Designing a minibinder against GTP cyclohydrolase III

The target is GTP cyclohydrolase III from Pyrobaculum arsenaticum. Its site is a largely helical surface where hydrophobic patches lie among lysines and arginines, and a 74-residue minibinder meets it mainly with four strands. All structures and binding outcomes here come from a model's predictions; none was measured in an assay.

Target sequence: MHKVVLISLRGYREWTESLGPRREHIIQKVQARIHGALWSSFTAVGALPHHFRYDYLIALANNVPRHWIDTAVAKIRRSSPVEVDYCIGMGETPLDAYRSCGEHKEGKESNAVVAHVDIVNSTDATRINGPIHTYLRALDMLRTAAGACEDVGCIAFYLGGDNMVVYLPEPKAIYALLDRVEAPVRAGVGVSPRPYTAFVKATKGLDALRAENKTGVKVVR

Starting binder: GEDITIELTVSKSEVERVVKEIIKKAIEEAKKDPNNELYIDIEQDRNYVFINIYIFNKKDDEKDIAIYVMIKIQ

Predicted starting complex, target first:
């Protein structure tokens, strides 16, 4: 089974409203601090984190001991303006693990499977058409991938530029995802017990495709 | 590929020596095969040091090793 840590910022909306109408720059600075703590703490324990909605954070945490997760959460608490709760979910897919958060499912933790995806020729398109054009293309890719993830059981996040990360249930699920994406993309897919190792392997596969000027999918086990 | 988990408890006066010895051993292990590439990440947070060691083989992914070390400083 896959394992997910869902982190919630308790009372976040109330906290933001308490700052008054001149709040957005304060919120964005605080979020940058929290996102920094998230990545440093969770990758140190071999998990693969991401933020979303600003009031939630998530991590793929296959084969990460519970007390290691606790050290990572403690760092996030020290960076948060509000109380922080978390739950652990387990499921047959990353999406099922998220849905099962706090249900105390037990079972053998499988290898993590992670995709690192980019849009082909993004640097040239940005130079020619501008960064707003390629940003809109990346948002369209993310929306399409996130929609497909409902059927596939994956979870997708924007990494910046024209890059996306996907928590996958299994390596072959990348093909179901990419069949839905209209832009020409390539993907490295990594497989390893720890999610951050799987992501490093995914990036290794993606870089190999870039270096050989190839499209498609490269799986690194 | 293989993932290894190591936990240690080390006194404050010994932590630098232990970290250096771990790095030295990682370098020695990587040198056993000329196709190995070594990557090390170190993160300190209060009384914890995390050392993440990746030894990835250019020719054979089955030889890839990741080592996750947590050192608690006491």
């Amino acid at each position: 089974m896959h394992k997910v840590v869902l982190i919630s910022l308790r009372g976040y909306r109330e906290w933001t409203e308490s700052l008054g109408p001149r709040r957005e720059h304060i919120i964005q600075k605080v979020q940058a601090r929290i996102h920094g703590a998230l990545w440093s703490s969770f990758t140190a324990v071999g998990a693969l984190p991401h933020h979303f909605r600003y009031d939630y954070l998530i991590a793929l945490a296959n084969n990460v001991p519970r007390h290691w997760i606790d050290t990572a959460v403690a760092k996030i608490r020290r960076s948060s303006p509000v109380e922080v709760d978390y739950c652990i979910g387990m499921g047959e897919t990353p999406l099922d693990a998220y849905r099962s958060c706090g249900e105390h499912k037990e079972g053998k933790e499988s290898n993590a499977v992670v995709a690192h995806v980019d849009i082909v020729n993004s640097t040239d398109a940005t130079r020619i058409n501008g960064p707003i054009h390629t940003y809109l293309r990346a948002l369209d890719m993310l929306r399409t991938a996130a929609g497909a993830c409902e059927d596939v059981g994956c979870i997708a996040f924007y990494l910046g530029g024209d890059n996306m990360v996907v928590y996958l249930p299994e390596p072959k699920a990348i093909y179901a995802l990419l069949d839905r994406v209209e832009a020409p993309v390539r993907a490295g897919v990594g497989v390893s017990p720890r999610p951050y190792t799987a992501f490093v392997k995914a990036t290794k596969g993606l870089d190999a495709l870039r270096a050989e000027n190839k499209t498609g999918v490269k799986v690194v086990r | 590929g293989e993932d290894i988990t190591i936990e240690l408890t080390v006194s404050k006066s010994e932590v630098e020596r232990v970290v250096k010895e771990i790095i030295k051993k990682a370098i020695e292990e990587a040198k056993k095969d000329p196709n190995n590439e070594l990557y090390i990440d170190i993160e300190q947070d209060r009384n914890y040091v995390f050392i993440n060691i990746y030894i990835f083989n250019k020719k054979d992914d089955e030889k890839d090793i990741a080592i996750y070390v947590m050192i608690k400083i006491q």

Target residues take three-letter names, such as Trp68, while binder residues are spelled out, such as tyrosine 68. Each round makes swaps in the template, the best design so far, and is judged against it.

What comes of swapping asparagine 57 to aspartate, aspartate 64 to tryptophan and tyrosine 68 to methionine? The asparagine grazes the target's Lys204, and aspartate 64 forms a salt bridge with it. The tyrosine, on strand four, nestles against Val45, Gly46, Trp68 and Arg194 and hydrogen-bonds to Thr197.

Prediction: The score hardly moves, so the template stays. Methionine retains only Trp68 and Arg194, while tryptophan reaches Lys201 and the Arg221 backbone. Gains may offset losses.

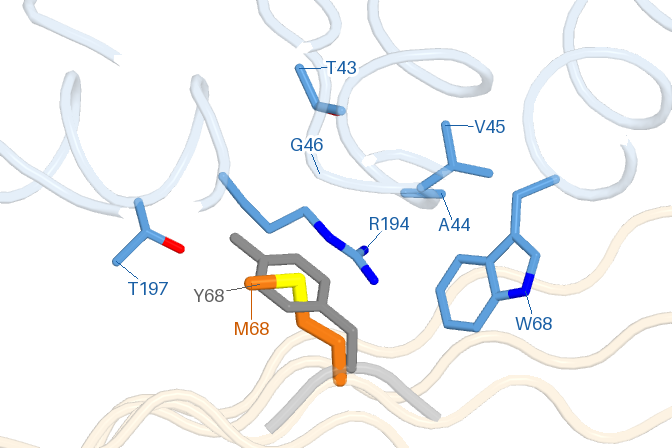
Tyrosine 68 to methionine, with the old side chain gray, the new one orange and target residues, including Val45, Trp68, Arg194 and Thr197, blue. Dashes in these pictures mark polar contacts in a single prediction; a bond that most other predictions lack is treated as absent in the text.

What about phenylalanine 56 to isoleucine, aspartate 64 to tyrosine and alanine 66 to glutamine? The originals contact Val200, Lys204 and Thr197, respectively.

Prediction: This design is predicted to bind worse and is dropped. Isoleucine shifts to Lys204, tyrosine hydrogen-bonds to Lys201, and glutamine to Thr197. The new bonds may not repay the lost salt bridge at position 64.

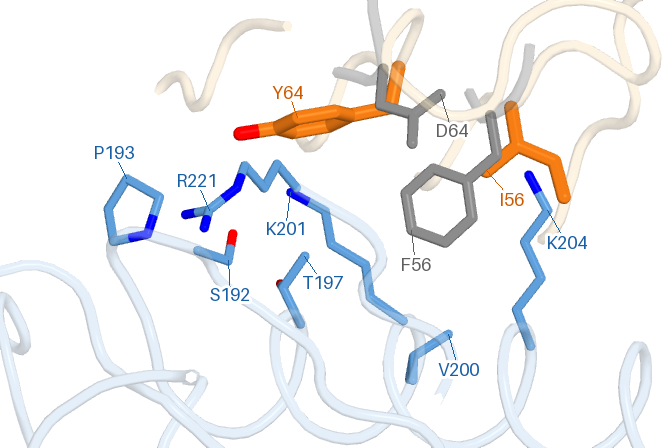
Aspartate 64 to tyrosine and phenylalanine 56 to isoleucine, near Val200, Lys201 and Lys204.

How do aspartate 3 to glutamate, arginine 46 to aspartate and methionine 70 to arginine fare? Aspartate 3 lies along Ser192, Pro193 and Arg194, the loop arginine sits by the similarly charged Arg78, and the methionine rests on Trp68.

Prediction: Predicted affinity decreases sharply, and the template stands. Glutamate adds a bond to Thr197, position 46 loses contact, and arginine 70 bonds to His67 and Thr71. Partly burying a charge beside Trp68 could be costly, though no swap is isolated.

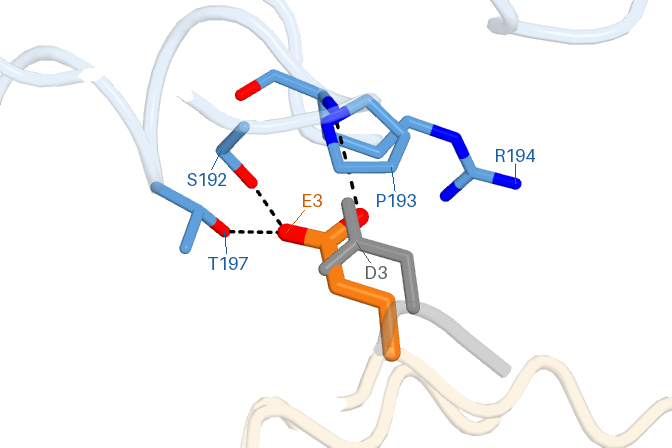
Aspartate 3 to glutamate, beside Ser192, Pro193, Arg194 and Thr197.

What if strand three takes tyrosine 48 to histidine and phenylalanine 50 to proline? The tyrosine leans on Thr71, and the phenylalanine covers Ala44 and Val45.

Prediction: The pair is inferior by the score and is discarded. Histidine still meets Thr71, but proline loses Val45. Lacking a backbone amide hydrogen, proline may also unsettle the strand.

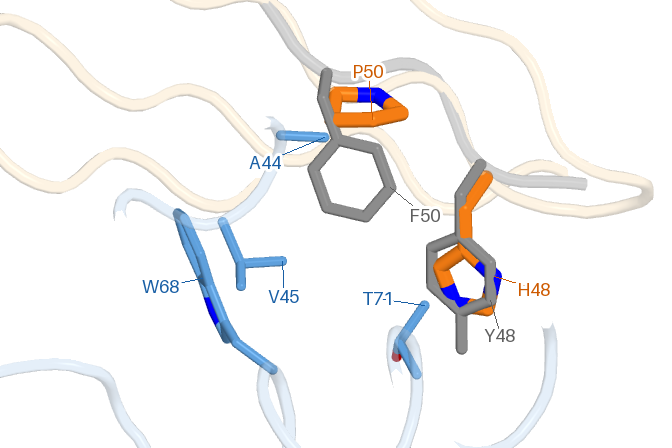
Phenylalanine 50 to proline and tyrosine 48 to histidine, with Ala44, Val45 and Thr71.

What follows from threonine 5 to glutamate and aspartate 45 to glutamine? The threonine touches Trp68 and bonds to Arg194; the aspartate touches Lys75 and pairs with Arg78.

Prediction: These swaps are predicted to be very damaging, and neither is kept. Glutamate meets Pro65 and Trp68 and pairs with Arg194, while glutamine touches Ser41 and Lys75. Strand two loses its salt bridges to Arg78 and Lys75, which may hurt, as may extra bulk at position 5.

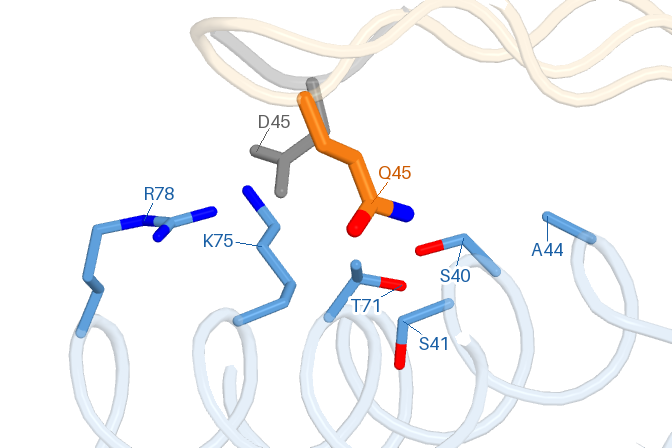
Aspartate 45 to glutamine, among Ser41, Lys75 and Arg78.

Does valine 69 to isoleucine matter? This strand-four valine only brushes Trp68.

Prediction: The swap is predicted to be tolerated, without displacing the template. Isoleucine is equally peripheral. The salt bridge from glutamate 43 to Lys75 disappears, suggesting that it contributes little.

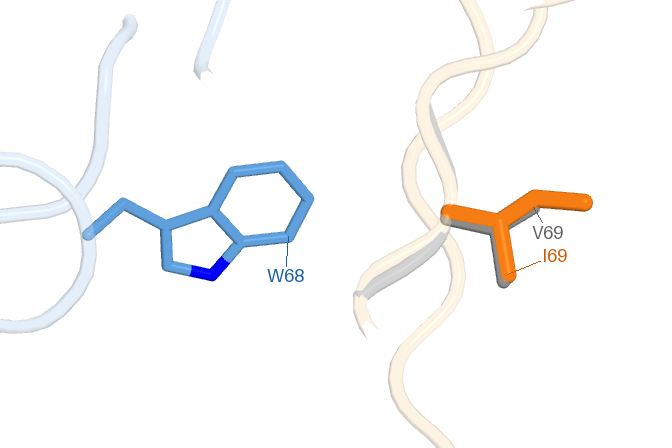
Valine 69 to isoleucine, next to Trp68.

How about aspartate 3 to tyrosine? On strand one, the aspartate touches Pro193 and hydrogen-bonds to Ser192 and the Arg194 backbone.

Prediction: Computed binding is about level, and the aspartate stays. Tyrosine still lies against Pro193 and Arg194, bonding to the latter and to the Asn63 backbone, so one set of bonds apparently substitutes for another.

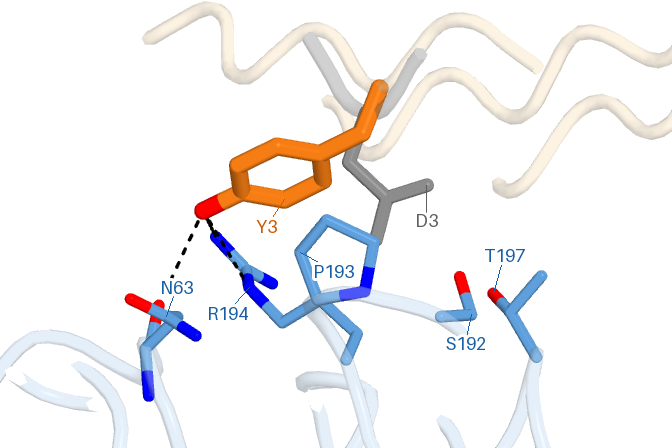
Aspartate 3 to tyrosine, with Asn63, Ser192, Pro193 and Arg194.

What happens with tyrosine 48 to leucine, aspartate 61 to leucine and alanine 66 to threonine? The tyrosine meets Thr71, the loop aspartate pairs with Lys204 and touches Val220, and the alanine meets Thr197.

Prediction: Predicted affinity is essentially unchanged, as is the template. Each replacement keeps the same neighbors. Both loop salt bridges to Lys204 vanish, perhaps balanced by nonpolar contact with that lysine and a new bond from glutamate 62 to the Arg221 backbone.

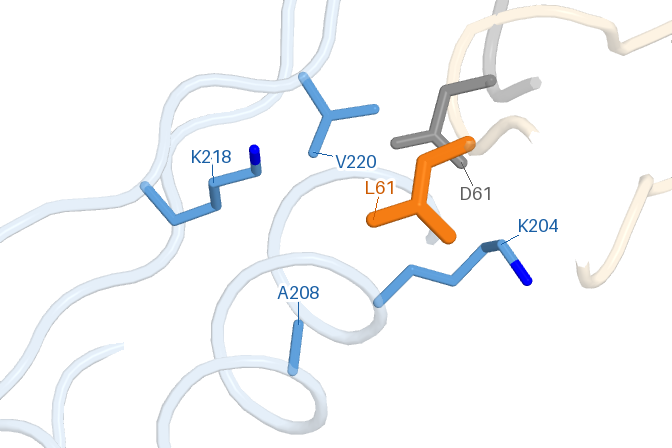
Aspartate 61 to leucine near Lys204 and Val220, with the old binder overlaid on the new pose.

Where do arginine 46 to glutamine, tyrosine 48 to histidine and tyrosine 68 to arginine lead? The first two touch Arg78 and Thr71, respectively, while tyrosine 68 spans Val45, Gly46, Trp68, Arg194 and Thr197.

Prediction: The combination is predicted to diminish binding and is set aside. Glutamine skims Arg78 and histidine keeps Thr71, but arginine 68 loses Val45 and Arg194, and aspartate 45 loses its salt bridge. A positive charge may be a poor fit so near Arg194.

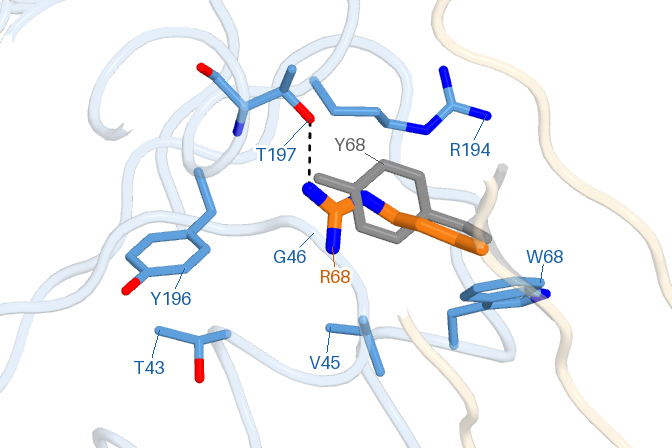
Tyrosine 68 to arginine, amid Val45, Gly46, Trp68, Arg194 and Thr197.

What of glutamate 7 to aspartate, asparagine 52 to glutamine and tyrosine 54 to phenylalanine? The glutamate hydrogen-bonds to His67 and Trp68, the asparagine bonds to the backbone of Thr43 and Ala44, and the tyrosine rests against Tyr196.

Prediction: Slightly superior by the score, this becomes the template. Aspartate preserves both bonds, glutamine keeps the Thr43 bond and reaches Tyr196, and phenylalanine covers Val200 as well as Tyr196. Fuller coverage of that hydrophobic patch may help, but the credit cannot be divided.

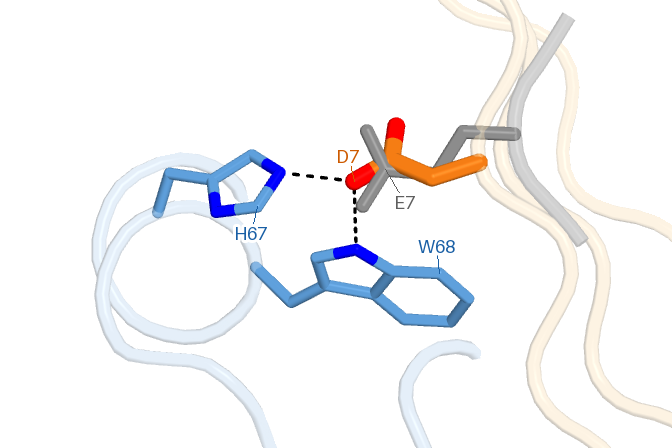
Glutamate 7 to aspartate, facing His67 and Trp68.

What does threonine 5 to glycine do? This strand-one threonine sits against Trp68 and hydrogen-bonds to Arg194.

Prediction: The swap is predicted to boost binding and is carried forward. Glycine scarcely meets either residue, but nearby aspartate 3 now touches Thr197. Removing the side chain may let the strand settle more comfortably, outweighing the lost bond.

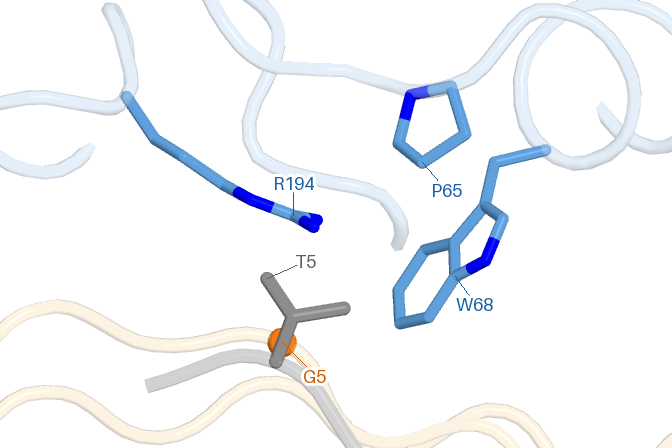
Threonine 5 to glycine, by Pro65, Trp68 and Arg194.

How does the template respond to aspartate 7 to glutamate, phenylalanine 56 to aspartate and valine 69 to threonine? Aspartate 7 bonds to His67 and Trp68, the phenylalanine covers Val200, and the valine grazes Trp68.

Prediction: The designs roughly tie, so nothing is adopted. Glutamate keeps both bonds, threonine remains marginal, and aspartate 56 only brushes Lys204. Positions 54 and 56 both lose Val200; the contacts do not explain why this costs so little.

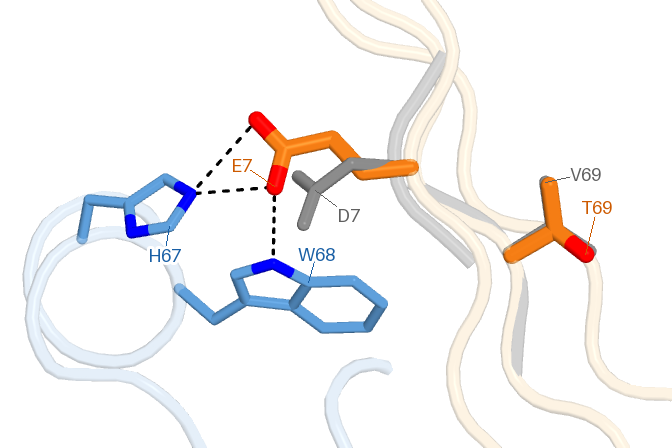
Aspartate 7 to glutamate and valine 69 to threonine, with His67 and Trp68.

What results from glutamate 43 to glutamine and phenylalanine 56 to leucine? The glutamate, on strand two, forms a salt bridge with Lys75, and the phenylalanine lies on Val200.

Prediction: Predicted affinity increases, and both swaps enter the template. Glutamine trades Lys75 for a hydrogen bond to the Ser40 backbone, leucine holds Val200, and phenylalanine 54 gains Thr197. A neutral residue at 43 may shed its surrounding water more cheaply than a charged one.

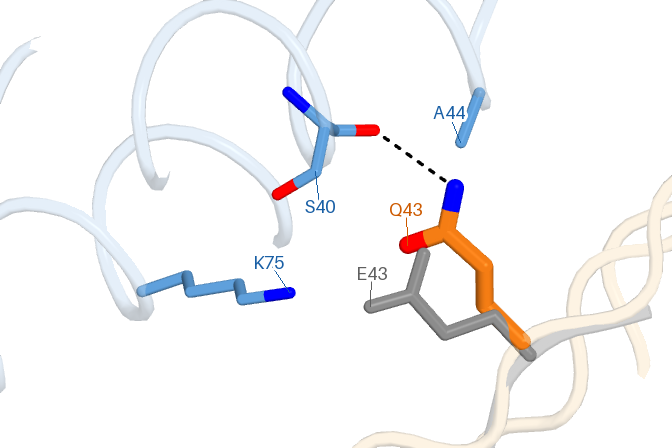
Glutamate 43 to glutamine, near Ser40, Ala44 and Lys75.

What about serine 13 to glycine, arginine 46 to aspartate and glutamine 52 to asparagine? The helical serine has no lasting target contact, the arginine adjoins Arg78, and the glutamine meets Thr43 and Tyr196.

Prediction: All three together are predicted to be tolerated, leaving the template in place. Neither glycine nor aspartate holds a contact, and asparagine bonds to the Ala44 backbone. Relieving the repulsion with Arg78 seems to offer little.

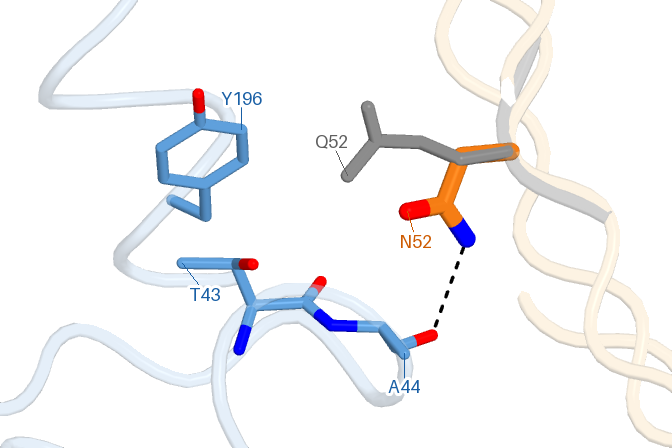
Glutamine 52 to asparagine, beside Thr43, Ala44 and Tyr196.

How do glycine 5 to tyrosine and phenylalanine 50 to leucine turn out? The glycine hardly reaches Trp68 and Arg194, while the phenylalanine covers Ala44 and Val45.

Prediction: The variant is predicted to bind worse and goes no further. Tyrosine touches Pro65, Trp68 and Arg194, and leucine keeps both neighbors. Bulk at position 5 may hinder the strand's fit despite the added contacts, or leucine may fill its space less well.

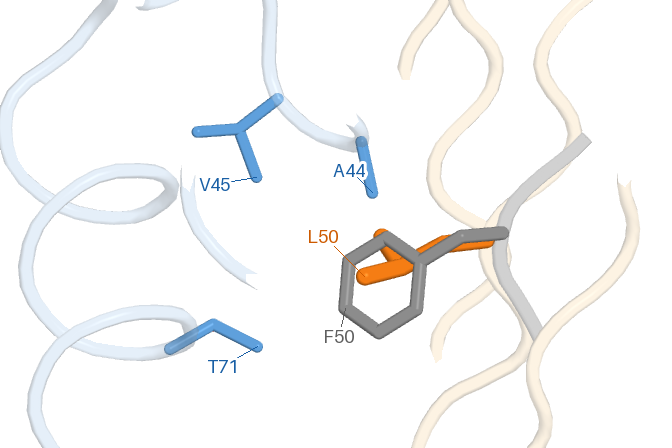
Phenylalanine 50 to leucine, with Ala44, Val45 and Thr71.

What is the effect of tyrosine 68 to serine alone? The ring contacts Val45, Gly46, Trp68 and Arg194, and the residue bonds to Thr197.

Prediction: Serine is slightly inferior by the score, so tyrosine remains. Serine touches Trp68 and bonds to Arg194 but gives up the other partners. New links from aspartate 3 and isoleucine 4 to Arg194 may soften the loss.

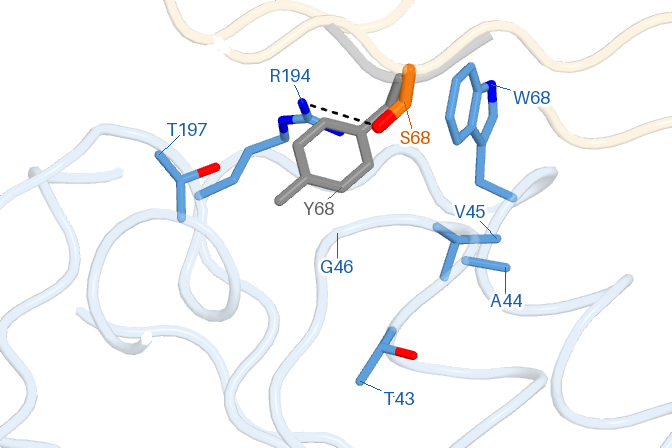
Tyrosine 68 to serine, among Val45, Gly46, Trp68, Arg194 and Thr197.

What does the reversal of leucine 56 to phenylalanine show? The leucine rests on Val200.

Prediction: Modelled binding holds steady, and leucine stays. Phenylalanine also covers Val200, although position 54 loses Thr197. This points to the swap at 43 as the source of the earlier joint gain.

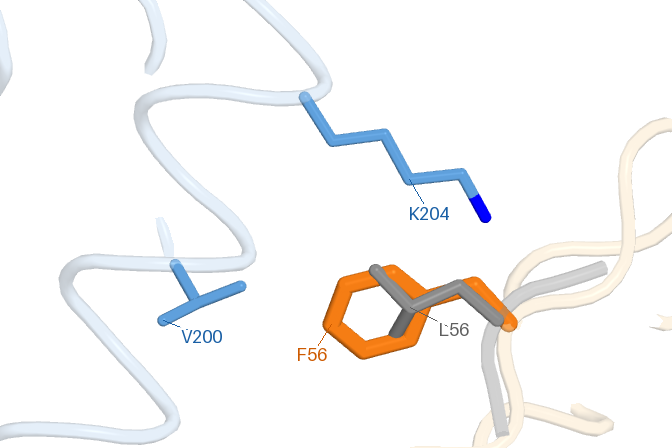
Leucine 56 to phenylalanine, by Val200 and Lys204.

And glutamine 43 to serine? The glutamine lies against Ser40 and bonds to its backbone.

Prediction: There is no clear change in predicted affinity, and the template keeps glutamine. Serine makes no lasting target contact, so the benefit here probably comes from removing glutamate rather than from bonding to Ser40.

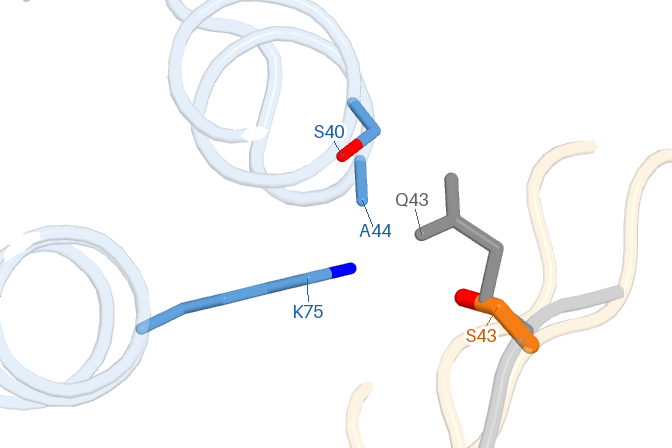
Glutamine 43 to serine, with Ser40, Ala44 and Lys75.

Does glutamine 52 to valine make a difference? On strand three, the glutamine bonds to the Thr43 backbone and touches Tyr196.

Prediction: Valine is predicted to be tolerated but is not adopted. It simply sits against Ala44, suggesting that a hydrogen bond here is optional.

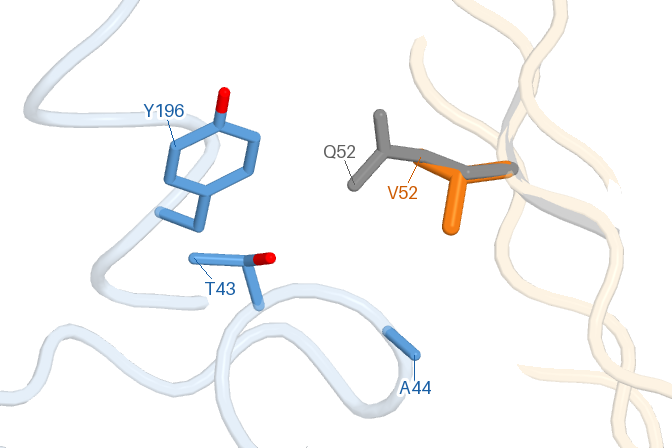
Glutamine 52 to valine, near Thr43, Ala44 and Tyr196.

The best design carries threonine 5 to glycine, glutamate 7 to aspartate, glutamate 43 to glutamine, asparagine 52 to glutamine, tyrosine 54 to phenylalanine and phenylalanine 56 to leucine. It is far superior to the start by the score, and its interface is predicted with confidence.

Final binder: GEDIGIDLTVSKSEVERVVKEIIKKAIEEAKKDPNNELYIDIQQDRNYVFIQIFILNKKDDEKDIAIYVMIKIQ

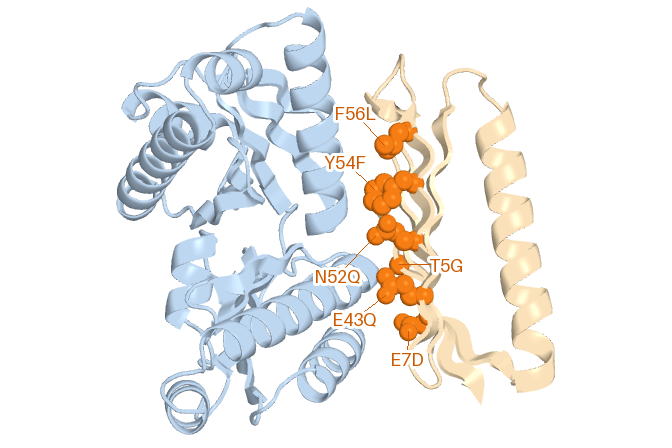
The whole final complex, with the target pale blue, the binder pale orange and side chains that differ from the start as orange spheres.

For this target, the predictions favor a binder whose strands present a hydrophobic center: phenylalanine 50 over Ala44 and Val45, phenylalanine 54 across Tyr196 and Val200, methionine 70 on Trp68, and tyrosine 68 reaching from Val45 to Thr197. Around it, the favored design has acids at position 7 for His67 and Trp68 and at 45 for Arg78. Apart from tyrosine 68, these preferences rest on combined swaps and are tentative.

The clearest predicted gains come from taking something away: the side chain at position 5 and, apparently, the charge at 43, where glutamine and serine serve alike. Position 56 accepts leucine or phenylalanine, positions 3, 52 and 69 allow variety, and the salt bridges to Lys204 look replaceable. The predictions argue against serine at 68 mildly and, on the evidence of combined swaps, against large residues at 5, proline at 50, arginine at 68 or 70, and giving up the acid at 45.